The target is an AAA domain-containing protein from Algoriphagus: MLLIMVMGLPGSGKSYFASKLSERLKAVHLENDVIRKELHKMGSYTREDKMEVYRELCRRTEKLIKEEKSVVVDATFQLKEYREFIYQLSSRFEVSLSTILVEANESLVKKRLAKPRKRSEANYEVYLKMKGDFDPIRSPYIAITSGESNLESMLRQAMDYINPDQ

The starting design is a 70-residue minibinder: DDEEVLRQYRIIFANGRGRFYLRNPYLLWLAFQQFESKDAKRRFAEMLLRAGRNYPQARFAAEQLLRELE

This is the structural model for those sequences.
Amino acid sequence: MLLIMVMGLPGSGKSYFASKLSERLKAVHLENDVIRKELHKMGSYTREDKMEVYRELCRRTEKLIKEEKSVVVDATFQLKEYREFIYQLSSRFEVSLSTILVEANESLVKKRLAKPRKRSEANYEVYLKMKGDFDPIRSPYIAITSGESNLESMLRQAMDYINPDQ
Amino acid sequence: DDEEVLRQYRIIFANGRGRFYLRNPYLLWLAFQQFESKDAKRRFAEMLLRAGRNYPQARFAAEQLLRELE
Repeated sequence: MLLIMVMGLPGSGKSYFASKLSERLKAVHLENDVIRKELHKMGSYTREDKMEVYRELCRRTEKLIKEEKSVVVDATFQLKEYREFIYQLSSRFEVSLSTILVEANESLVKKRLAKPRKRSEANYEVYLKMKGDFDPIRSPYIAITSGESNLESMLRQAMDYINPDQ
Repeated sequence: DDEEVLRQYRIIFANGRGRFYLRNPYLLWLAFQQFESKDAKRRFAEMLLRAGRNYPQARFAAEQLLRELE
């Protein structure tokens, strides 16, 4: 049973990568943005609203751990306090935790976020602000770079790092 | 006492439970945080490089921890 924390800023390709990784691992994919929608918190980004969404993410992750299911937890994890929810679950249940930061170069992010906004409120200016406020990652992790057409390379790096058959 | 904690982890990594720790970077981070001296932290990270040579998560952790001490 595996617990994977996938982090990344808007435009990084994080959620698409996390979805494909969860398929490869036969893990349940939990998306913070999906939970935010279910809690009717879309467009509400106060610290308290974000904390409520992360608490619910944590509760769902805990339930799946108790069911002995592998989980890929997918969120920005911008602040260290958000990451702490997952760290505490790993420690409490003695579950292996792999932390993956999905990055993309700024030109690719800018290109991705410049597209018509049918489904996204994020733009390049929001990305820059979130990047500037992104807490340093103190716990060990791997950074994996998203590019054009490199998903299989990203998944190979993730699988080598996670080493699930170890 | 940093020396006693280092000794205890040397034993853990030498037995069957070592794999559990070497596959859990967060537990290694918590262990790293226990040490008071920079020298003990460095020695713990170097121990990880030896004990975890076949564990990618432990290798990445040890390298990151050593960079933090520079």

The site spans the target's Glu94 to Ser98 and Arg138 to Ile142, along with its Tyr87, Tyr161 and Gln166. Every structure here, and every gain, loss or tie, is computed rather than measured. Each design makes swaps in the parent sequence, the best binder so far, and only an improvement is carried forward.

With Leu27 to Tyr, would the binder hold the target more firmly?

Prediction: No, less firmly. Leu27, in helix 3, only grazes target Ser91. Tyrosine rests against that serine and hydrogen-bonds to its backbone, so the contacts do not explain the loss.

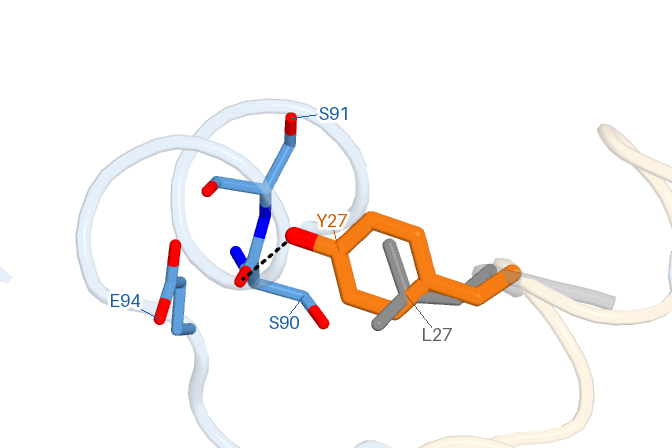
Leu27 to Tyr, with the old side chain gray, the new one orange, and target Ser90, Ser91 and Glu94 blue. Only one of the repeated predictions is pictured each time, with dashes for its possible hydrogen bonds; some don't hold up in repeat predictions, and the text doesn't count them.

Do Phe20 to Leu, Pro25 to Gly, Leu49 to Ala and Phe60 to His together do anything to binding?

Prediction: Not really; the set is about neutral. Leu20 still meets target Glu94, His60 still meets target Ile142 and Tyr161, and position 49 stays off the interface. Gly25 gives up most of proline's contact with target Pro140. Binder Asn24 gains target Leu97 while binder Tyr55 loses target Gln166, so gains and losses may cancel.

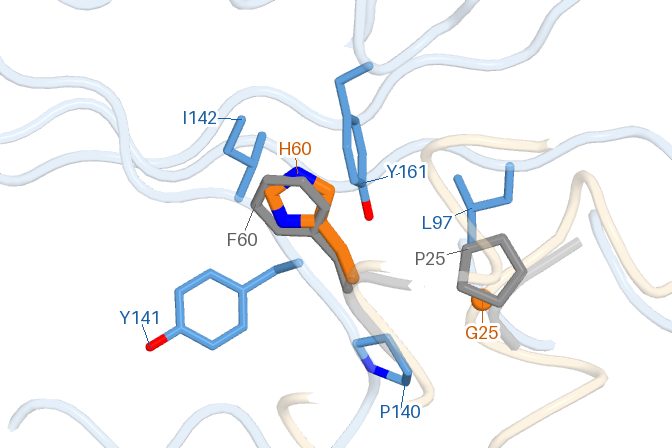
Phe60 to His and Pro25 to Gly, with target Leu97, Pro140, Ile142 and Tyr161.

Do Phe20 to Ser, Tyr26 to Ile, Tyr55 to Arg and Gln64 to Met make a better or a worse binder?

Prediction: A far worse binder, with no reliable placement on the target. The three aromatic rings that lie against target Glu94, Tyr87 and Gln166 are gone, as is the amide that bonds to the backbone of target Arg138, Ser139 and Tyr141. No single swap can be blamed.

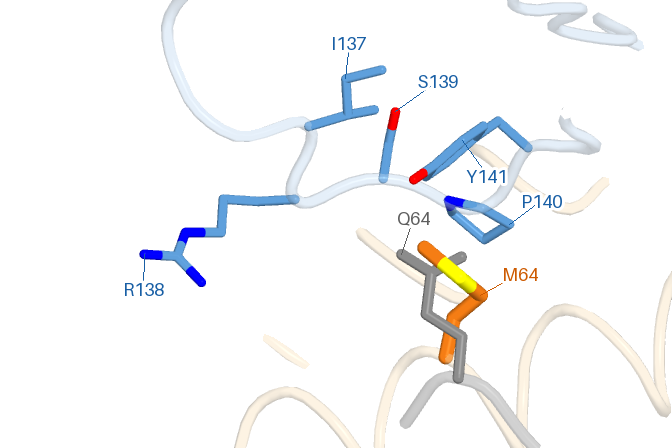
Gln64 to Met, with target Ile137 through Tyr141.

How does Asn54 to Leu change binding?

Prediction: It erodes binding. The backbone of Asn54, in a binder loop, hydrogen-bonds to target Gln166, whereas leucine only brushes target Asn163 and Gln166. Asparagine adopts turn shapes that leucine finds difficult, so the swap may disturb the loop.

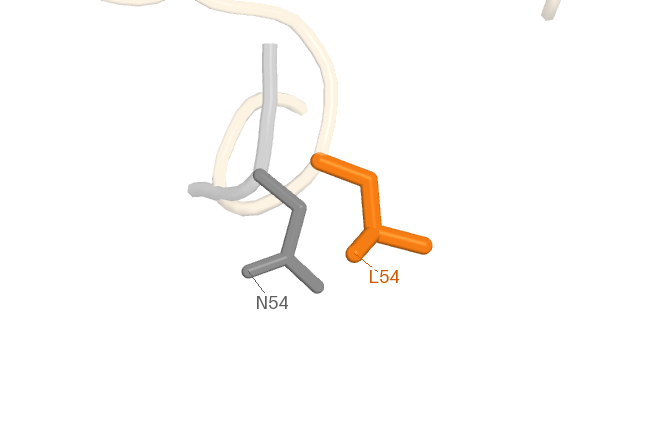
Asn54 to Leu, with no target residue near enough to draw.

Does a design with Arg23 to Met, Tyr55 to Ala, Gln57 to Met and Gln64 to Arg gain or lose affinity?

Prediction: It loses a great deal, and no dependable complex emerges. In the parent sequence, Arg23 hydrogen-bonds to target Ser96 and Gln166, Gln57 to target Ser98, and Gln64 to the loop around target Pro140, while Tyr55 leans on target Gln166. Disturbing so much together probably undoes the fit.

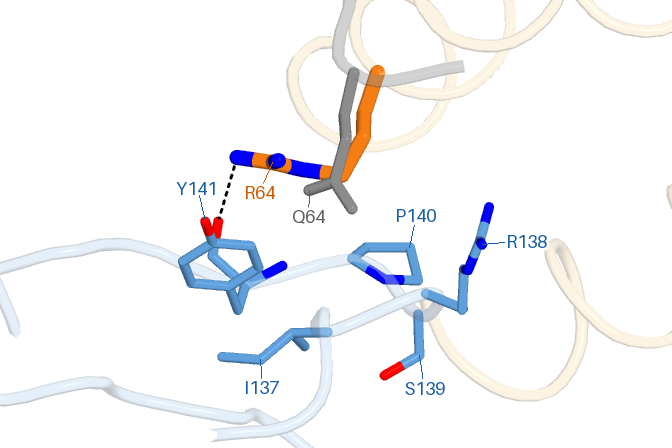
Gln64 to Arg, with target Ile137 through Tyr141.

Does Phe20 to Tyr weaken or strengthen binding?

Prediction: Neither; it holds about steady. Both rings reach from helix 2 to target Glu94, and the added hydroxyl finds no lasting partner.

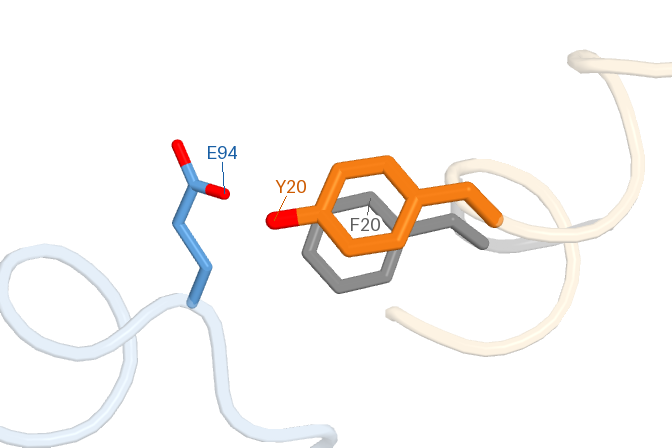
Phe20 to Tyr, with target Glu94.

Would Gln64 to Thr give the binder a firmer hold?

Prediction: No, a looser one, and its position becomes uncertain. From helix 5, Gln64 lies against target Pro140 and Tyr141 and hydrogen-bonds to that loop's backbone. Threonine is also polar, but is probably too short to make those bonds.

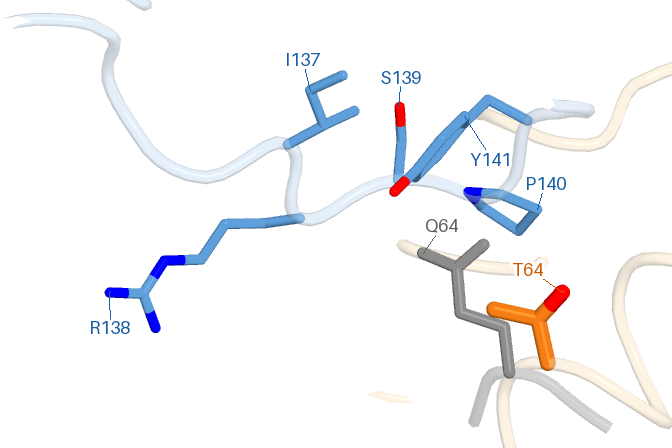
Gln64 to Thr, with target Ile137 through Tyr141.

Does Phe32 to Trp affect binding at all?

Prediction: Yes, it strengthens it. Neither ring at this helix 3 position makes lasting contact with the target. Binder Gln57 gains a hydrogen bond to the backbone of target Ile162, so the benefit may be indirect. Trp32 joins the parent sequence.

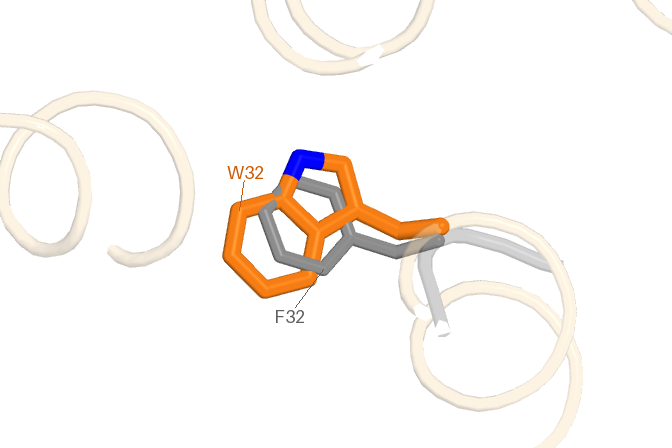
Phe32 to Trp, with no target residue near enough to draw.

Is the binder better or worse with Tyr26 to Ser?

Prediction: Worse. Tyr26, in helix 3, lies against target Tyr87, while serine touches target Leu97 instead. Binder Trp29 picks up that tyrosine and binder Gln57 bonds to the backbone of target Tyr161, but binder Asn24 loses hydrogen bonds to target Ser90 and Val95, and Trp29 its bond to target Arg138. The large ring may keep its neighbors aligned.

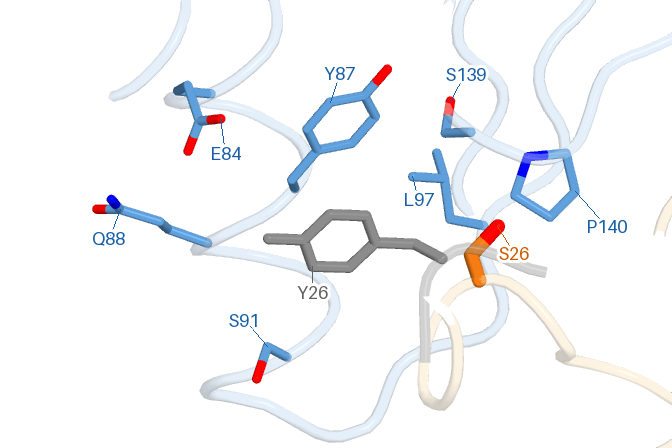
Tyr26 to Ser, with target Glu84, Tyr87, Gln88, Ser91 and Leu97.

What do Trp29 to Leu, Asn54 to His, Ala61 to Ile and Gln64 to Ile do to binding?

Prediction: They erode it severely, leaving no trustworthy bound arrangement. Asn54 hardly meets the target in this parent sequence, but Trp29, Ala61 and Gln64 all surround target Pro140. Branched hydrocarbon side chains may fit poorly there, and cannot replace the hydrogen bonds from Trp29 and Gln64 to the target backbone.

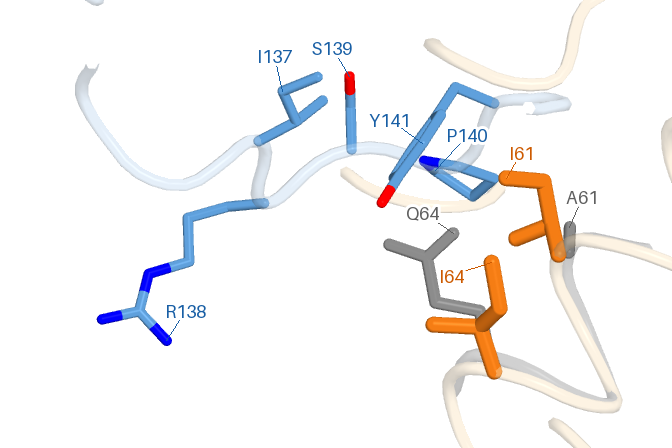
Gln64 to Ile and Ala61 to Ile, laid onto the earlier design's pose, with target Ile137 through Tyr141.

Does the Gln57 to Glu design gain or lose affinity?

Prediction: It loses heavily and cannot be placed with confidence. Gln57, in helix 5, sits against target Tyr161 and hydrogen-bonds to target Ser98 and the backbone of target Ile162. Glutamate has a similar shape but is charged, and partly burying that charge is probably costly.

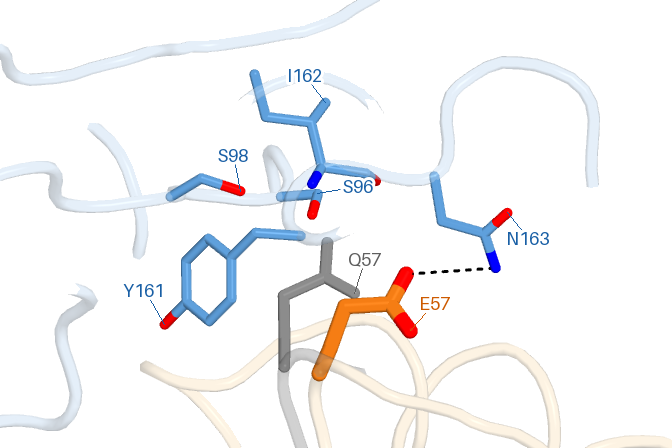
Gln57 to Glu, with target Ser96, Ser98, Tyr161, Ile162 and Asn163.

Does Trp29 to Tyr weaken or strengthen binding?

Prediction: It strengthens it. This helix 3 position still covers target Arg138, Ser139 and Pro140, though without tryptophan's hydrogen bond. Binder Arg23 gains a bond to the backbone of target Gln166, while binder Gln57 loses its bond to target Ile162. The contacts give no clear reason, though the smaller ring may fit more easily. Tyr29 is carried forward.

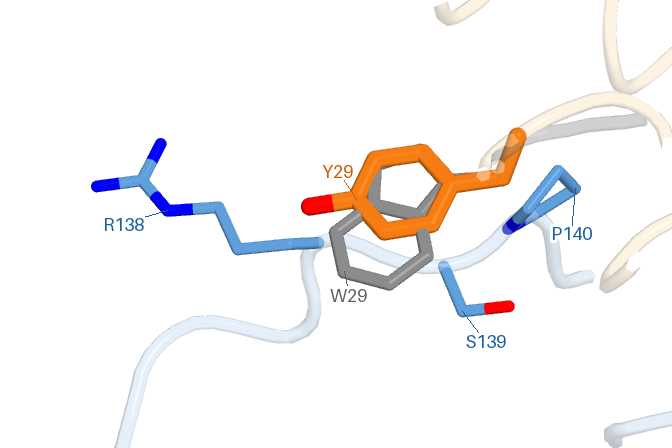
Trp29 to Tyr, with target Arg138, Ser139 and Pro140.

With Phe20 to Leu alone, would the binder hold on more firmly?

Prediction: Yes, far more firmly. Leucine keeps the contact with target Glu94 and adds target Val95. Binder Arg23 trades its bonds to target Ser96 and Gln166 for a backbone-to-backbone bond with target Leu97. Binder Gln64 and Leu65 settle against target Pro140, though Gln64 loses its bond to target Ser139. A smaller hydrophobic side chain may let helix 2 seat better. The earlier neutral design also has this swap, but its companion swaps or different parent sequence may mask the benefit. Leu20 is kept.

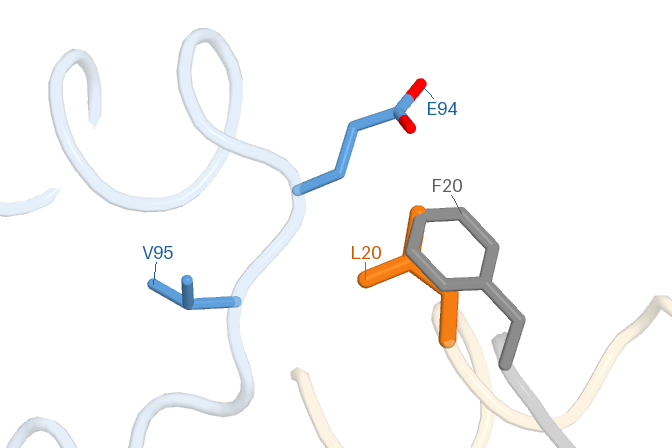
Phe20 to Leu, with target Glu94 and Val95.

Does Ala61 to Leu make a better or a worse binder?

Prediction: A far worse binder. Leucine still touches target Pro140 from helix 5, but the binder shifts, probably to accommodate the bulk. Binder Tyr26 gains contacts with target Leu97, Thr99 and Ser139, while binder Arg23 and Asn24 lose their hydrogen bonds to target Leu97, Ser90 and Val95.

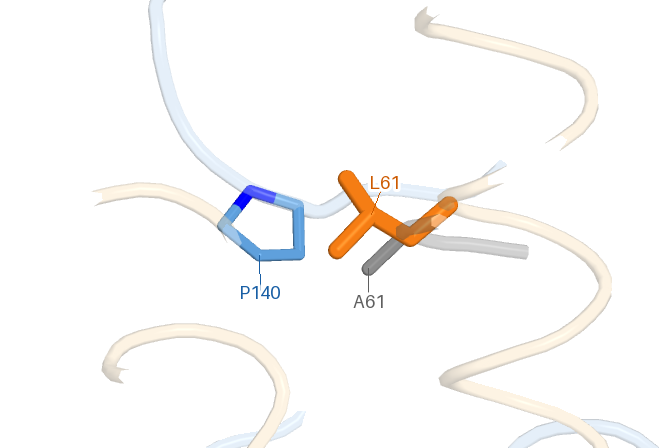
Ala61 to Leu, with target Pro140.

How does Ile11 to Glu alter binding?

Prediction: It leaves binding about as it is. Neither residue at this helix 1 position engages the target, which probably explains why the charge is tolerated. The parent sequence keeps Ile11.

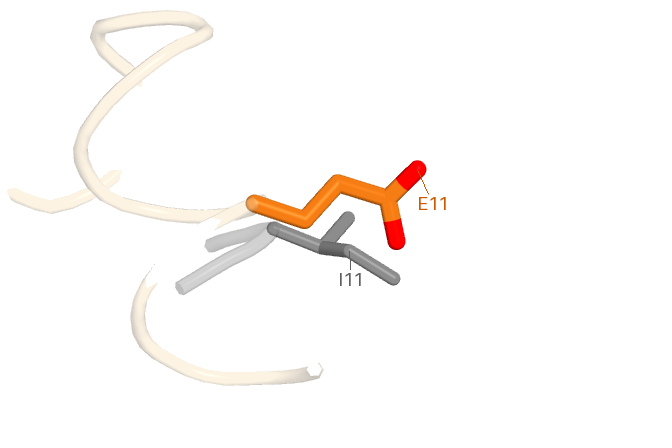
Ile11 to Glu, with no target residue near enough to draw.

Is affinity gained or lost with Pro25 to Asp, Tyr26 to Arg, Tyr29 to Ile and Phe60 to Lys?

Prediction: Much is lost, and the binder sits in a different orientation. The original rings cover target Tyr87, Arg138 to Pro140, Ile142 and Tyr161. Of their replacements, only Arg26 keeps even a faint contact, with target Thr145. Charges probably suit these largely nonpolar patches poorly, though the swaps cannot be judged separately.

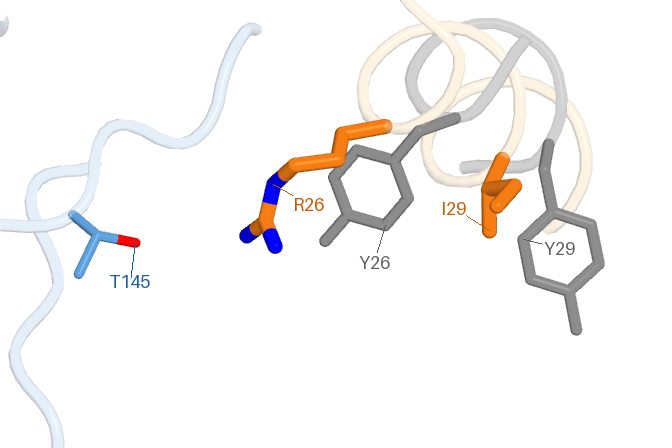
Tyr26 to Arg and Tyr29 to Ile, with the old binder laid onto the new pose beside target Thr145.

Do Asn15 to Gly, Leu30 to Gln, Gln57 to Ile and Glu68 to Gln weaken or strengthen binding?

Prediction: They strengthen it. Ile57 gives up the hydrogen bond to target Ser98 but stays against target Tyr161, whose ring suits a nonpolar partner. The other positions start without lasting contacts: Gln68 now bonds to the backbone of target Arg138, Gln30 grazes target Ser91, and Gly15 stays clear. Binder Arg17 gains a salt bridge with target Glu94, binder Arg23 a hydrogen bond to target Gln166, and binder Pro25 contact with target Leu97. The credit belongs to the set, and all four swaps are kept.

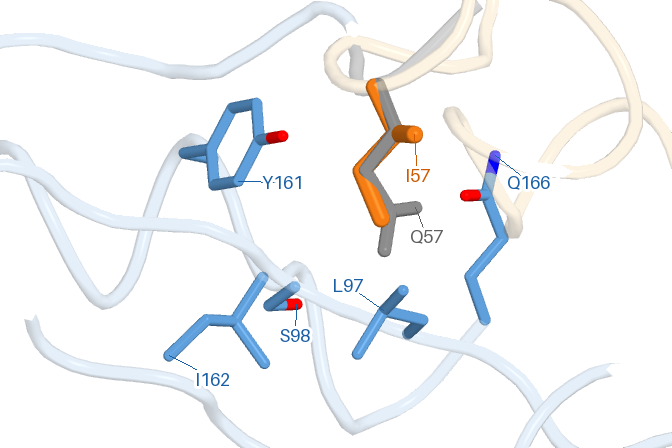
Gln57 to Ile, with target Leu97, Ser98, Tyr161, Ile162 and Gln166.

This design is the best overall: DDEEVLRQYRIIFAGGRGRLYLRNPYLLYQAWQQFESKDAKRRFAEMLLRAGRNYPIARFAAEQLLRQLE

It carries Gly15, Leu20, Tyr29, Gln30, Trp32, Ile57 and Gln68. Its interface is modelled with confidence, and it is predicted to bind far better than the starting design.

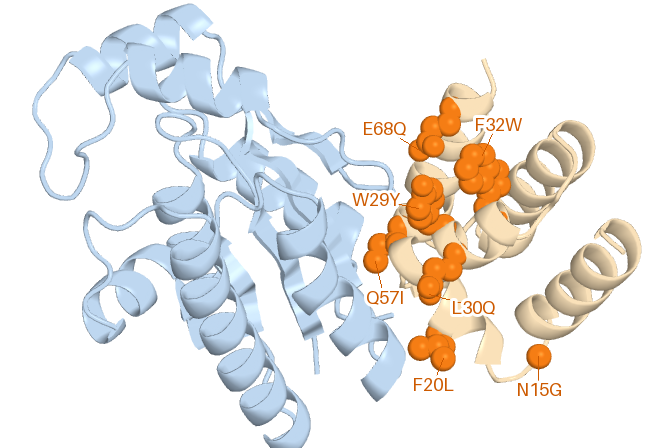
The final complex, with the target pale blue, the binder pale orange, and side chains that differ from the start as orange spheres.

Against this target, the predictions favor a close fit around its Pro140, supplied by binder Pro25, Tyr29, Ala61, Gln64 and Leu65. They prefer tyrosine over tryptophan at binder position 29, a small side chain at 61, and at 64 an amide long enough to reach the target backbone. Along target Glu94 to Leu97, they favor leucine over an aromatic ring at binder position 20, with binder Arg23 and Asn24 supplying hydrogen bonds. They also favor keeping binder Tyr26 against target Tyr87, uncharged side chains at binder positions 57 and 60 against target Tyr161, and binder Trp32 away from direct contact. The swaps to avoid add bulk at 61 or negative charge at 57, shorten 26 or 64, put tyrosine at 27 or leucine at 54, or replace several interface rings with polar or charged side chains.